# Substitutions in an antibody Fv against a PRC-barrel protein

The target is a PRC-barrel domain-containing protein from Rhodobacterales.

Target sequence: MTTGNHNLIAANDVSGTAVYGADNSKVGSIDRVMIDKRSGKVAYAVMTFGGVLGIGGSERPVPWNTLTYDTDLGGYKTSITEDQLKTAPQSQSGWENDRDWETRTHQTYGTQPYWI

Starting Fv (H: heavy, L: light, each numbered sequentially): VH: QVQLTESGPGLVAPSQSLSITCTVSGFSRNNYVDHWVRQPPGKGLEWLVVIFNDGQTAYNSALKSRLSISKDNSKSQVFLKMNSLQTDDTAMYYCARENYLRYWGQGTTLTVSS VL: DIELTQSPATLSVTPGDSVSLSCRASQSIDDGLHWYQQKSHESPRLLIKYASRLMSGIPSRFSGSGSGTDFTLSINSVETEDFGMYFCQQAYGESFTFGGGTKLEIK

A model of the two together, with the target as the first chain:
């Protein structure tokens, strides 16, 4: 693990970090983060849900603000529900350049878009 | 670049145990998972086991009673142990890293024969 | 556990042909399906992750499609370097499962 500032993580080290649901069970892991080039904000985590103890599964980009770091678990907790996952727009090639897809995604998760 | 290298005994008699080591270099992230996969000669791939970043493990249920996985992060090594070897355990054994098996070693051949 | 059935077992083709390889899951795995190529005497190589996402460095003649239970790997205009084994793999369920493979061979 990184040994830097307690409130900072290297972007490269976010990859592989576990994601936990409301019952503290491991429900996924982060593959990578997407950073808005203009603002430098982290816009999305591209993560997996399901699979073997939170790895594998299906890949989903989710708004970064659906994740909250939990120091006791050593990873992120998610507010995302199964219903939100089922109704979210499916990710497909080029989603990163599709503002309509991004808008629908934020609507599904009930989050403020990073560009506002 | 990322390199995975397996090392093992090559030839083992039936009923004995396998110990093989995967050594990883060039990987810069702290969060990862490691797998063992085998391939009998001329046949397909069979997943064996995974060890997660938090130390949890999951095993192929048909082989679970004979397998164990462990790791030594200070040496960047992952270990597979398999007991009660039989001739049908003859295969190429690979280690692989990441959720979707992005990095593979070159494999090490195990022959189980008297 | 989730079974993956690949078809056909063997495809014999001439370079320049376009081909499709099938992988069928015994239950829905959403987009949680990955494709690997294994050439003779080599380790497997990841081609496509999550059904359709082409890995960096893989030629654009490779593409993947499908979701749920039916998945397809397509190769547009097969080249001589493409001959070998192709495996699908999932980790959506409780274990990591590979399909039985499709051999792509020269006619």
């Amino acid at each position: 693990m990184t040994t830097g500032n307690h409130n900072l993580i290297a972007a490269n080290d976010v990859s592989g970090t576990a994601v936990y649901g409301a019952d503290n069970s491991k429900v996924g892991s982060i593959d990578r983060v997407m950073i808005d080039k203009r603002s430098g904000k982290v816009a999305y985590a591209v993560m997996t849900f399901g699979g073997v103890l939170g790895i594998g599964g299906s890949e989903r980009p989710v708004p970064w603000n659906t994740l909250t770091y939990d120091t006791d678990l050593g990873g992120y907790k998610t507010s995302i529900t199964e219903d939100q996952l089922k109704t979210a727009p499916q990710s497909q090639s080029g989603w990163e350049n599709d503002r309509d897809w991004e808008t629908r995604t934020h609507q599904t998760y009930g989050t403020q878009p990073y560009w506002i | 670049q990322v390199q995975l290298t397996e090392s093992g005994p090559g030839l083992v008699a039936p009923s004995q145990s396998l110990s093989i080591t995967c050594t990883v270099s060039g990987f810069s992230r702290n969060n990862y998972v490691d797998h063992w996969v085998r391939q009998p000669p001329g046949k397909g791939l069979e997943w064996l086991v995974v060890i997660f970043n938090d130390g949890q493990t999951a095993y192929n249920s048909a082989l679970k009673s004979r397998l164990s996985i462990s790791k030594d992060n200070s040496k960047s090594q992952v270990f597979l142990k398999m007991n009660s070897l039989q001739t049908d355990d003859t295969a190429m054994y690979y280690c692989a890293r990441e959720n979707y098996l992005r990095y593979w070693g070159q494999g090490t051949t195990l022959t189980v024969s008297s | 556990d989730i079974e993956l059935t690949q078809s056909p077992a063997t495809l014999s083709v001439t370079p320049g042909d376009s081909v499709s390889l099938s992988c069928r899951a015994s239950q829905s795995i959403d987009d949680g399906l990955h494709w690997y190529q294994q050439k003779s005497h080599e380790s497997p190589r990841l081609l496509i992750k999550y059904a359709s996402r082409l890995m960096s460095g893989i030629p654009s003649r490779f593409s993947g499609s499908g979701s749920g239970t039916d998945f397809t790997l397509s190769i547009n205009s097969v080249e001589t370097e493409d001959f070998g084994m192709y495996f699908c793999q999932q980790a959506y369920g409780e274990s990591f499962t590979f399909g039985g493979g499709t051999k792509l061979e020269i006619k």

All structures and binding changes here come from computation, not laboratory measurement.

## 1. L:E94→K

Claim: the L:E94→K variant and its parent, the starting design, bind the target about equally. True or false?

Prediction: False; the variant is expected to bind worse. Neither design is reliably placed on the target, so contacts cannot explain the cost of this CDR-L3 charge reversal. The starting design stays the parent.

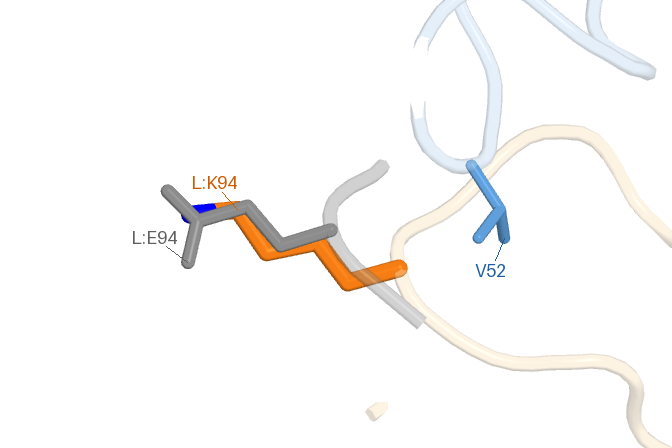
L:E94→K near target V52, with the old side chain gray, the new one orange and the target blue. Throughout, dashed lines are the polar contacts of just the one model drawn; some don't hold up in repeat predictions, and the text doesn't count them.

## 2. H:S28→R and H:Q56→E

What's the verdict on H:S28→R with H:Q56→E?

Prediction: Favourable; modelled binding improves. A defined binding arrangement emerges, with H:R28 in CDR-H1 grazing target D13 and H:E56 in CDR-H2 resting against target L53. Arginine may suit the acidic neighbour, but neither substitution is tested alone. This variant becomes the parent.

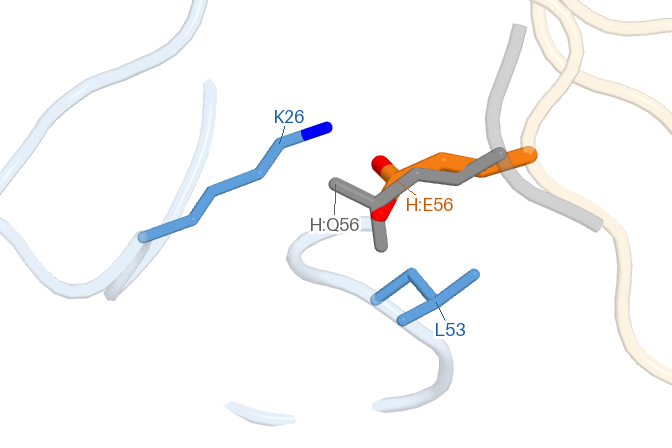
H:Q56→E beside target K26 and L53.

## 3. H:Y100→R and L:G93→Y

Does the Fv bind better with H:Y100→R and L:G93→Y?

Prediction: No, far worse. In the parent, H:Y100 in CDR-H3 lies against target D31 and hydrogen-bonds to it, while L:G93 in CDR-L3 skims target G51 and V52. The variant has no dependable placement. Losing the aromatic ring or crowding the glycine site could be responsible. Both substitutions are dropped.

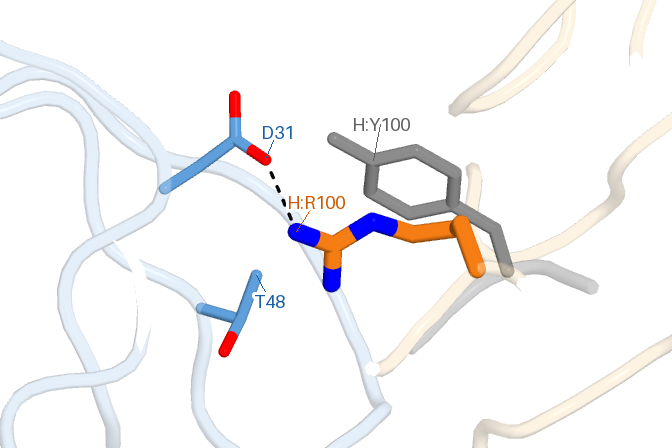
H:Y100→R beside target D31 and T48.

## 4. L:Y50→D and L:Y92→F

Do L:Y50→D and L:Y92→F undermine what the parent does well?

Prediction: Yes, severely. L:Y50 in CDR-L2 contacts target T48, S58 and E59 and hydrogen-bonds to the G56 backbone; L:Y92 in CDR-L3 leans on target G57. The variant loses this defined arrangement. Aspartate may repel E59, though losing the L:Y92 hydroxyl could also matter. The parent stays.

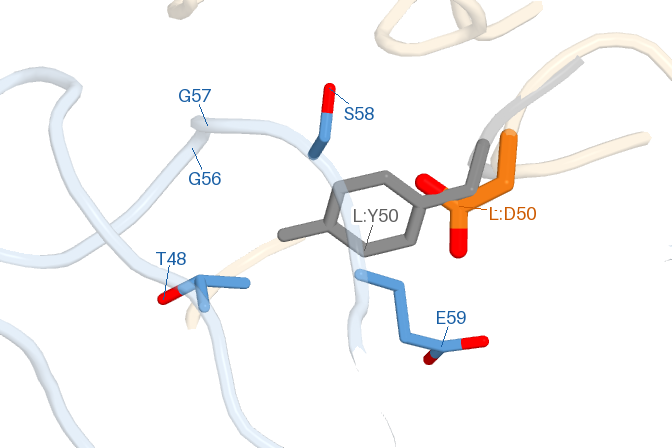
L:Y50→D with target T48 and G56 through E59.

## 5. H:V33→N

Does H:V33→N weaken the interaction?

Prediction: No, the computed interaction tightens. Valine in CDR-H1 sits against target I55, which asparagine only brushes. Elsewhere, H:R28 gains a salt bridge to target D13, and L:G93 a backbone hydrogen bond to target V52. Lost are L:D30's packing against target S58 and L:A91's backbone bond to target G57. The benefit may therefore come from a shift in how the Fv sits. This variant becomes the parent.

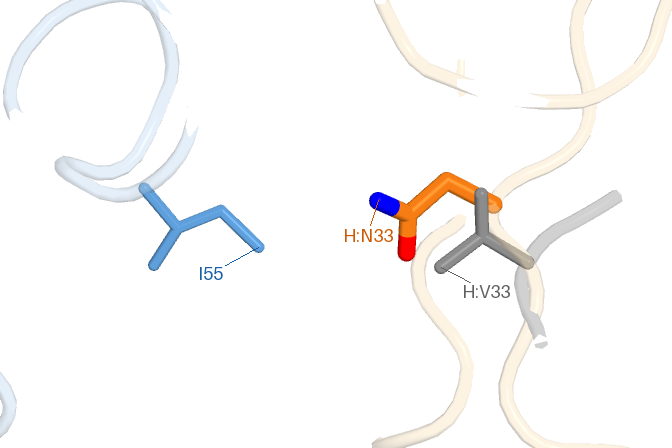
H:V33→N beside target I55.

## 6. H:N99→R

Where does the H:N99→R variant stand relative to the parent?

Prediction: Far behind. H:N99 in CDR-H3 makes only glancing contact with target I55 and G56, yet arginine leaves the Fv's placement uncertain. Those contacts explain little; perhaps a long, charged side chain does not fit. Asparagine stays.

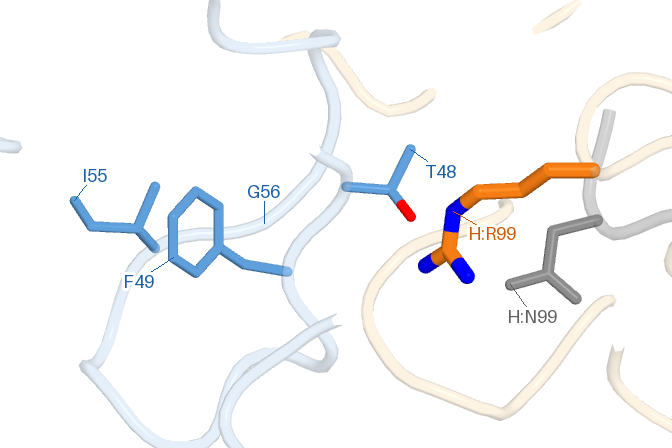
H:N99→R among target T48, F49, I55 and G56.

## 7. H:N99→R and H:R102→H

Claim: a variant with H:N99→R and H:R102→H binds about as well as the parent. True or false?

Prediction: False; it is expected to bind far worse. H:R102, also in CDR-H3, has no consistent target contact. Replacing it should offset the added positive charge, yet no clear arrangement returns, suggesting that net charge is not the main problem. Neither substitution is kept.

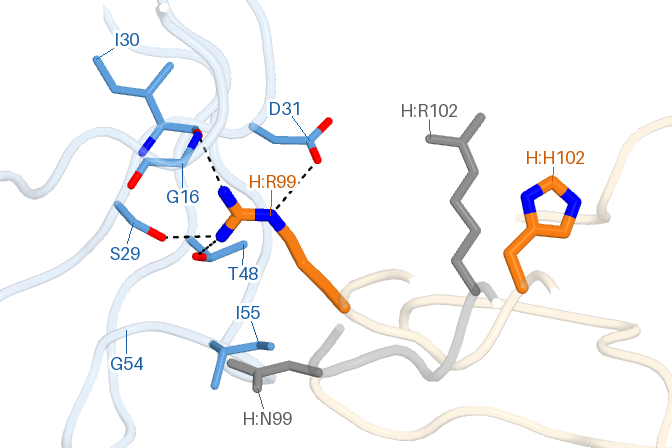
H:N99→R and H:R102→H, with target residues including S29, D31, T48 and I55.

## 8. L:Y50→R and L:S95→Q

What's the verdict on L:Y50→R with L:S95→Q?

Prediction: Favourable, with stronger modelled binding. Tyrosine's contacts with target T48, G56, S58 and E59 give way to arginine's packing and salt bridge with E59 and a hydrogen bond to the G57 backbone. L:Q95 in CDR-L3 grazes target V52, as serine did.

Elsewhere, target K26 gains packing from H:F52 and a salt bridge from H:D54, and H:R29 shifts its packing from target S15 to D13. H:N31 loses its packing against target G16, and H:Y100 its hydrogen bond to target D31. Charge pairing at E59 plausibly helps, and fits the aspartate result in variant 4, but is not isolated. This variant becomes the parent.

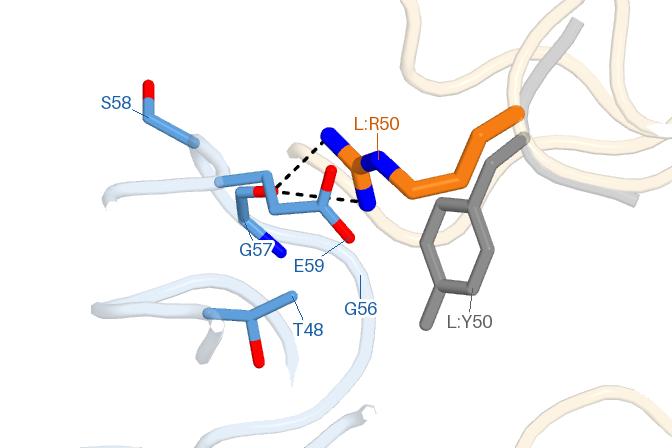
L:Y50→R with target T48 and G56 through E59, the old binder overlaid on the new pose.

## 9. L:R53→T and L:A91→V

Does the Fv bind better with L:R53→T and L:A91→V?

Prediction: No, far worse. L:R53 in CDR-L2 forms salt bridges with target D31 and E59, despite lying near target R32. L:A91 in CDR-L3 shares a backbone hydrogen bond with target V52. The variant cannot be placed reliably. Threonine lacks the charge, and branched valine may disturb the backbone pairing. The parent stays.

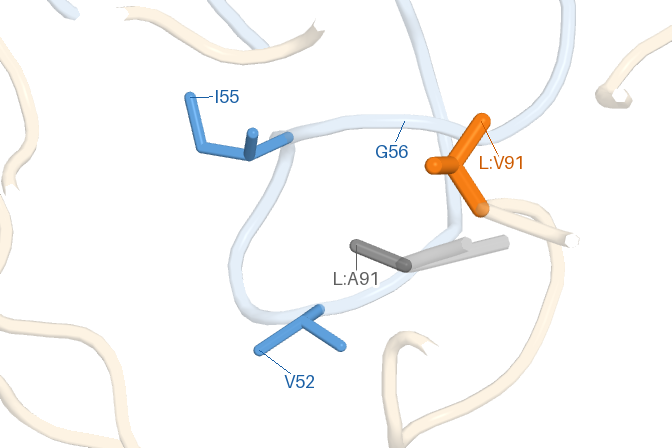
L:A91→V near target V52, I55 and G56.

## 10. H:Y100→R

Does H:Y100→R alone undermine the parent's binding?

Prediction: Yes, it is expected to weaken it. Tyrosine now only skims target T48 and G56, and arginine retains just the faint T48 contact. So small a difference hardly explains the loss; the ring may help shape CDR-H3. Tyrosine stays.

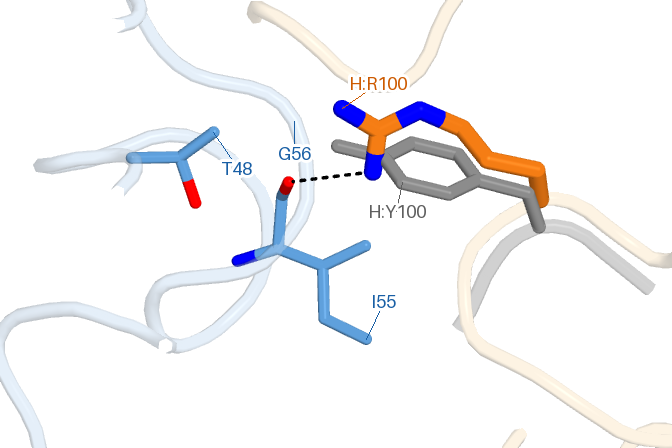
H:Y100→R near target T48, I55 and G56.

## 11. H:N99→T and L:Q95→L

Do H:N99→T and L:Q95→L weaken the interaction?

Prediction: Yes, greatly. In this parent, H:N99 hydrogen-bonds to target S29 and rests against I55, while L:Q95 merely brushes target V52. The variant has no clear binding arrangement. Threonine may be too short to replace the amide's bond, though leucine could contribute. Both are dropped.

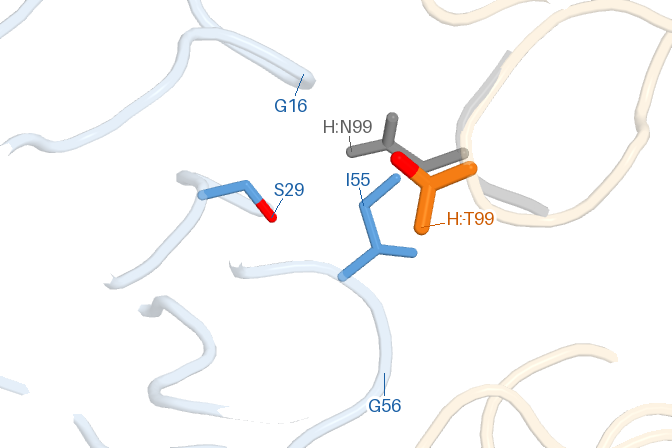
H:N99→T near target G16, S29, I55 and G56, overlaid on the parent's pose.

## 12. H:N99→R and L:A91→V

Where does a variant with H:N99→R and L:A91→V stand against the parent?

Prediction: Far behind. The substitutions alter the residues that hydrogen-bond to target S29 and V52, and the placement becomes uncertain. Added bulk may disrupt both sites, although H:N99→R was damaging alone in variant 6. The parent stays.

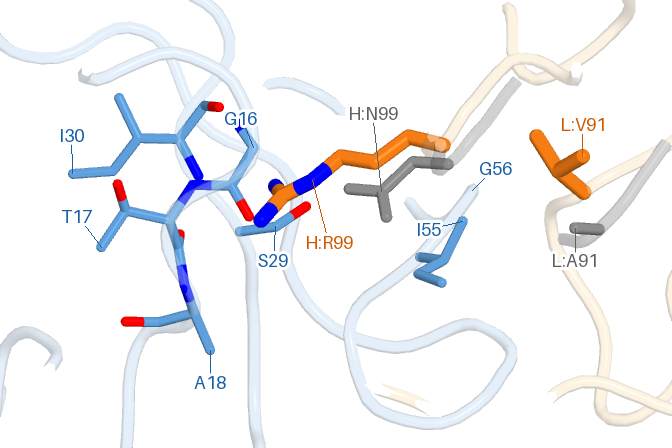
H:N99→R and L:A91→V overlaid on the parent's pose, with target residues including S29, I55 and G56.

## 13. H:N31→R and L:R53→T

Claim: H:N31→R with L:R53→T leaves binding about the same. True or false?

Prediction: False; computed binding is far worse. In CDR-H1, H:R31 turns a light touch on target T17 into packing and hydrogen-bonds to the target G74 backbone. However, L:T53 loses both salt bridges and makes no lasting contact.

H:R29 also shifts its packing from target D13 to N12, H:A58 meets target L53, H:N99 loses its bond to target S29, and L:D31 no longer sits near the like-charged target E59. The lost bridges probably outweigh the gains, consistent with variant 9. Neither substitution is kept.

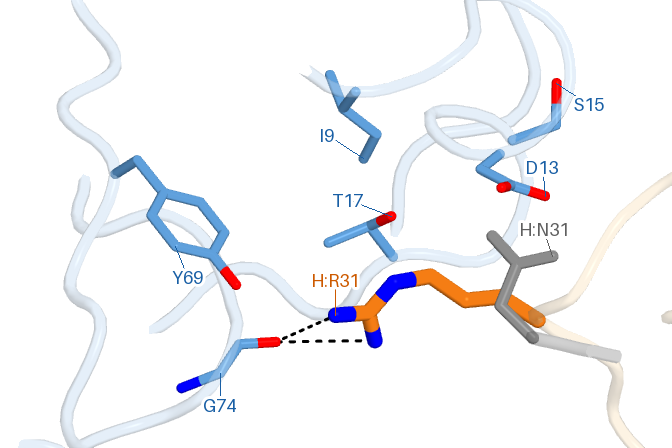
H:N31→R with target residues including D13, T17 and G74, the old binder overlaid on the new pose.

## 14. L:Y92→A and L:E94→Q

What's the verdict on L:Y92→A with L:E94→Q?

Prediction: Unfavourable, with weaker modelled binding. L:Y92 lies against target G57 and S58 and hydrogen-bonds to S58, whereas alanine only grazes target G51, G56 and G57. L:E94 and L:Q94 both just reach target V52, so losing tyrosine is the likelier cause. The parent stays.

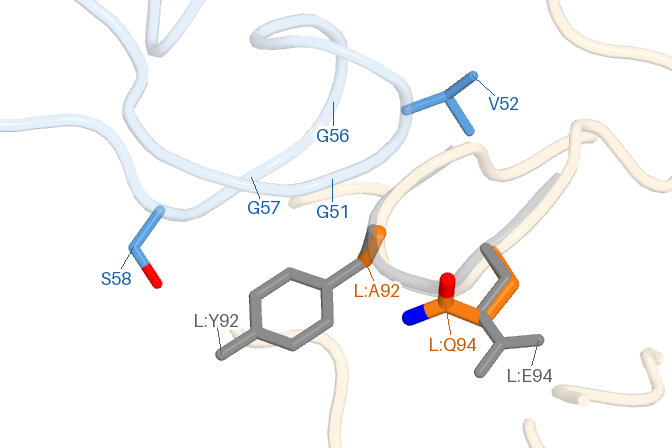
L:Y92→A and L:E94→Q with target G51, V52 and G56 through S58.

## 15. H:T57→D and L:G93→L

Does the Fv bind better with H:T57→D and L:G93→L?

Prediction: No, far worse. H:D57 in CDR-H2 skims target L53, as threonine did. L:L93 keeps glycine's faint contact with target V52 but not G51. H:N33 gains packing against target I55, while L:A91 loses its backbone bond to target V52. Glycine may permit a loop shape that larger residues disfavour, which would also fit variant 3, but the added aspartate could matter too. Both are dropped.

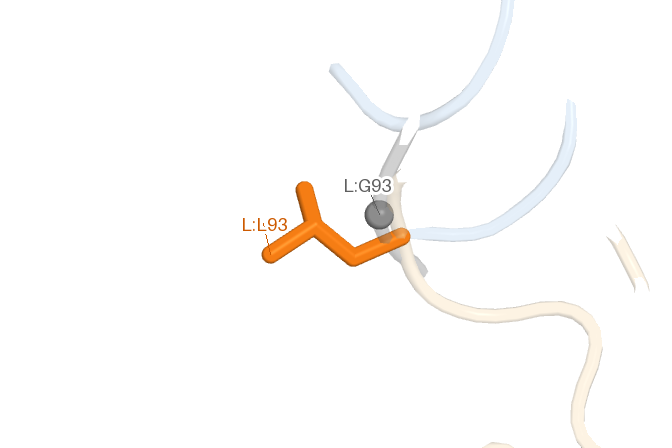
L:G93→L, with no target residue near enough to draw.

## 16. H:N99→L and L:R50→K

Do H:N99→L and L:R50→K undermine what the parent does well?

Prediction: Yes, severely. No dependable placement remains. Leucine cannot make asparagine's side-chain hydrogen bonds, and lysine, though positive, may not engage both target E59 and the G57 backbone as arginine does. Either could be responsible. The parent stays.

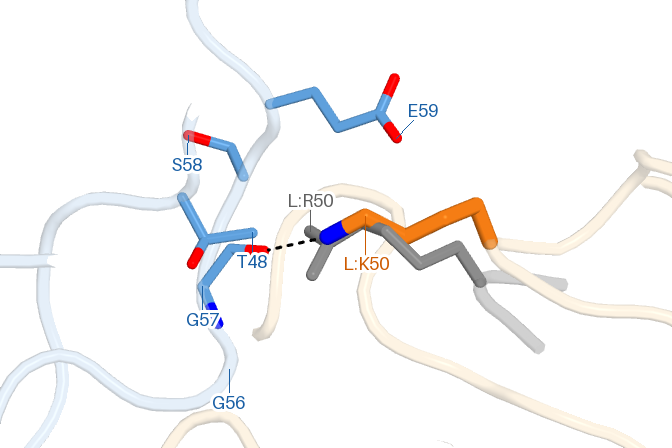
L:R50→K with target T48 and G56 through E59.

## 17. L:D30→N and L:R53→K

Do L:D30→N and L:R53→K weaken the interaction?

Prediction: Yes, greatly. In the parent, L:D30 in CDR-L1 hydrogen-bonds to target S58, and L:R53 bridges target D31 and E59. Despite the conservative substitutions, the variant's arrangement is uncertain. Lysine may span two carboxylates less well than arginine's broad guanidinium group, or asparagine may accept the hydrogen bond less well. Neither is kept.

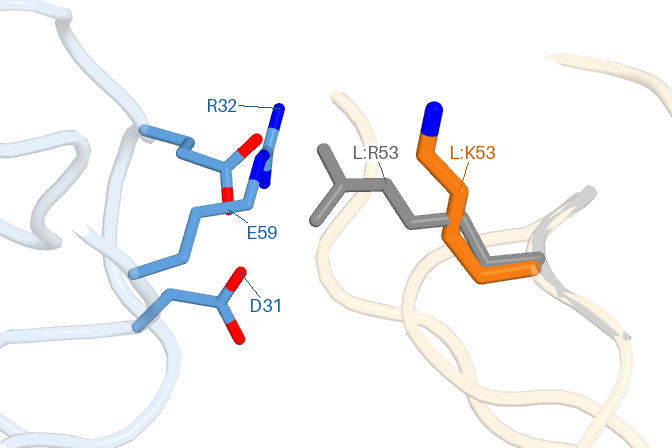
L:R53→K near target D31, R32 and E59, overlaid on the parent's pose.

## The resulting design

Variant 8 is the best overall, carrying H:S28→R, H:V33→N, H:Q56→E, L:Y50→R and L:S95→Q. It is predicted to bind far better than the start, with moderate confidence in the modelled interface.

Final sequence: VH: QVQLTESGPGLVAPSQSLSITCTVSGFRRNNYNDHWVRQPPGKGLEWLVVIFNDGETAYNSALKSRLSISKDNSKSQVFLKMNSLQTDDTAMYYCARENYLRYWGQGTTLTVSS VL: DIELTQSPATLSVTPGDSVSLSCRASQSIDDGLHWYQQKSHESPRLLIKRASRLMSGIPSRFSGSGSGTDFTLSINSVETEDFGMYFCQQAYGEQFTFGGGTKLEIK

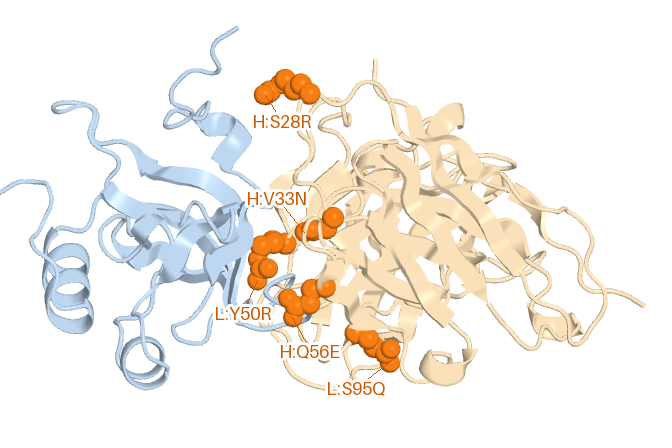
The final complex, with the target pale blue, the binder pale orange and side chains differing from the start as orange spheres.

## What this target wants from a binder

The predictions favour complementary charges at three sites. L:K49, L:R50 and L:R53 face the target's acidic D31 and E59. H:R28 pairs with target D13, supported by H:R29's hydrogen bonds to the nearby target backbone. Acidic H:D54 and H:E56 pair with target K26.

They also favour aromatic side chains along the target's glycine-rich loop and its flank: H:F52 against L53 and I55, L:F96 against V52 and I55, and L:Y92 against G57 and S58. Small residues at L:A91 and L:G93 appear to support backbone pairing with target V52. Asparagine is preferred at H:N33 and H:N99, and tyrosine over arginine at H:Y100.

The predictions argue against arginine at H:N99. From paired substitutions only, they also discourage other replacements there, an acid at L:R50, bulk at L:A91 or L:G93, trimming L:Y92, and replacing either CDR-L2 arginine, even with lysine.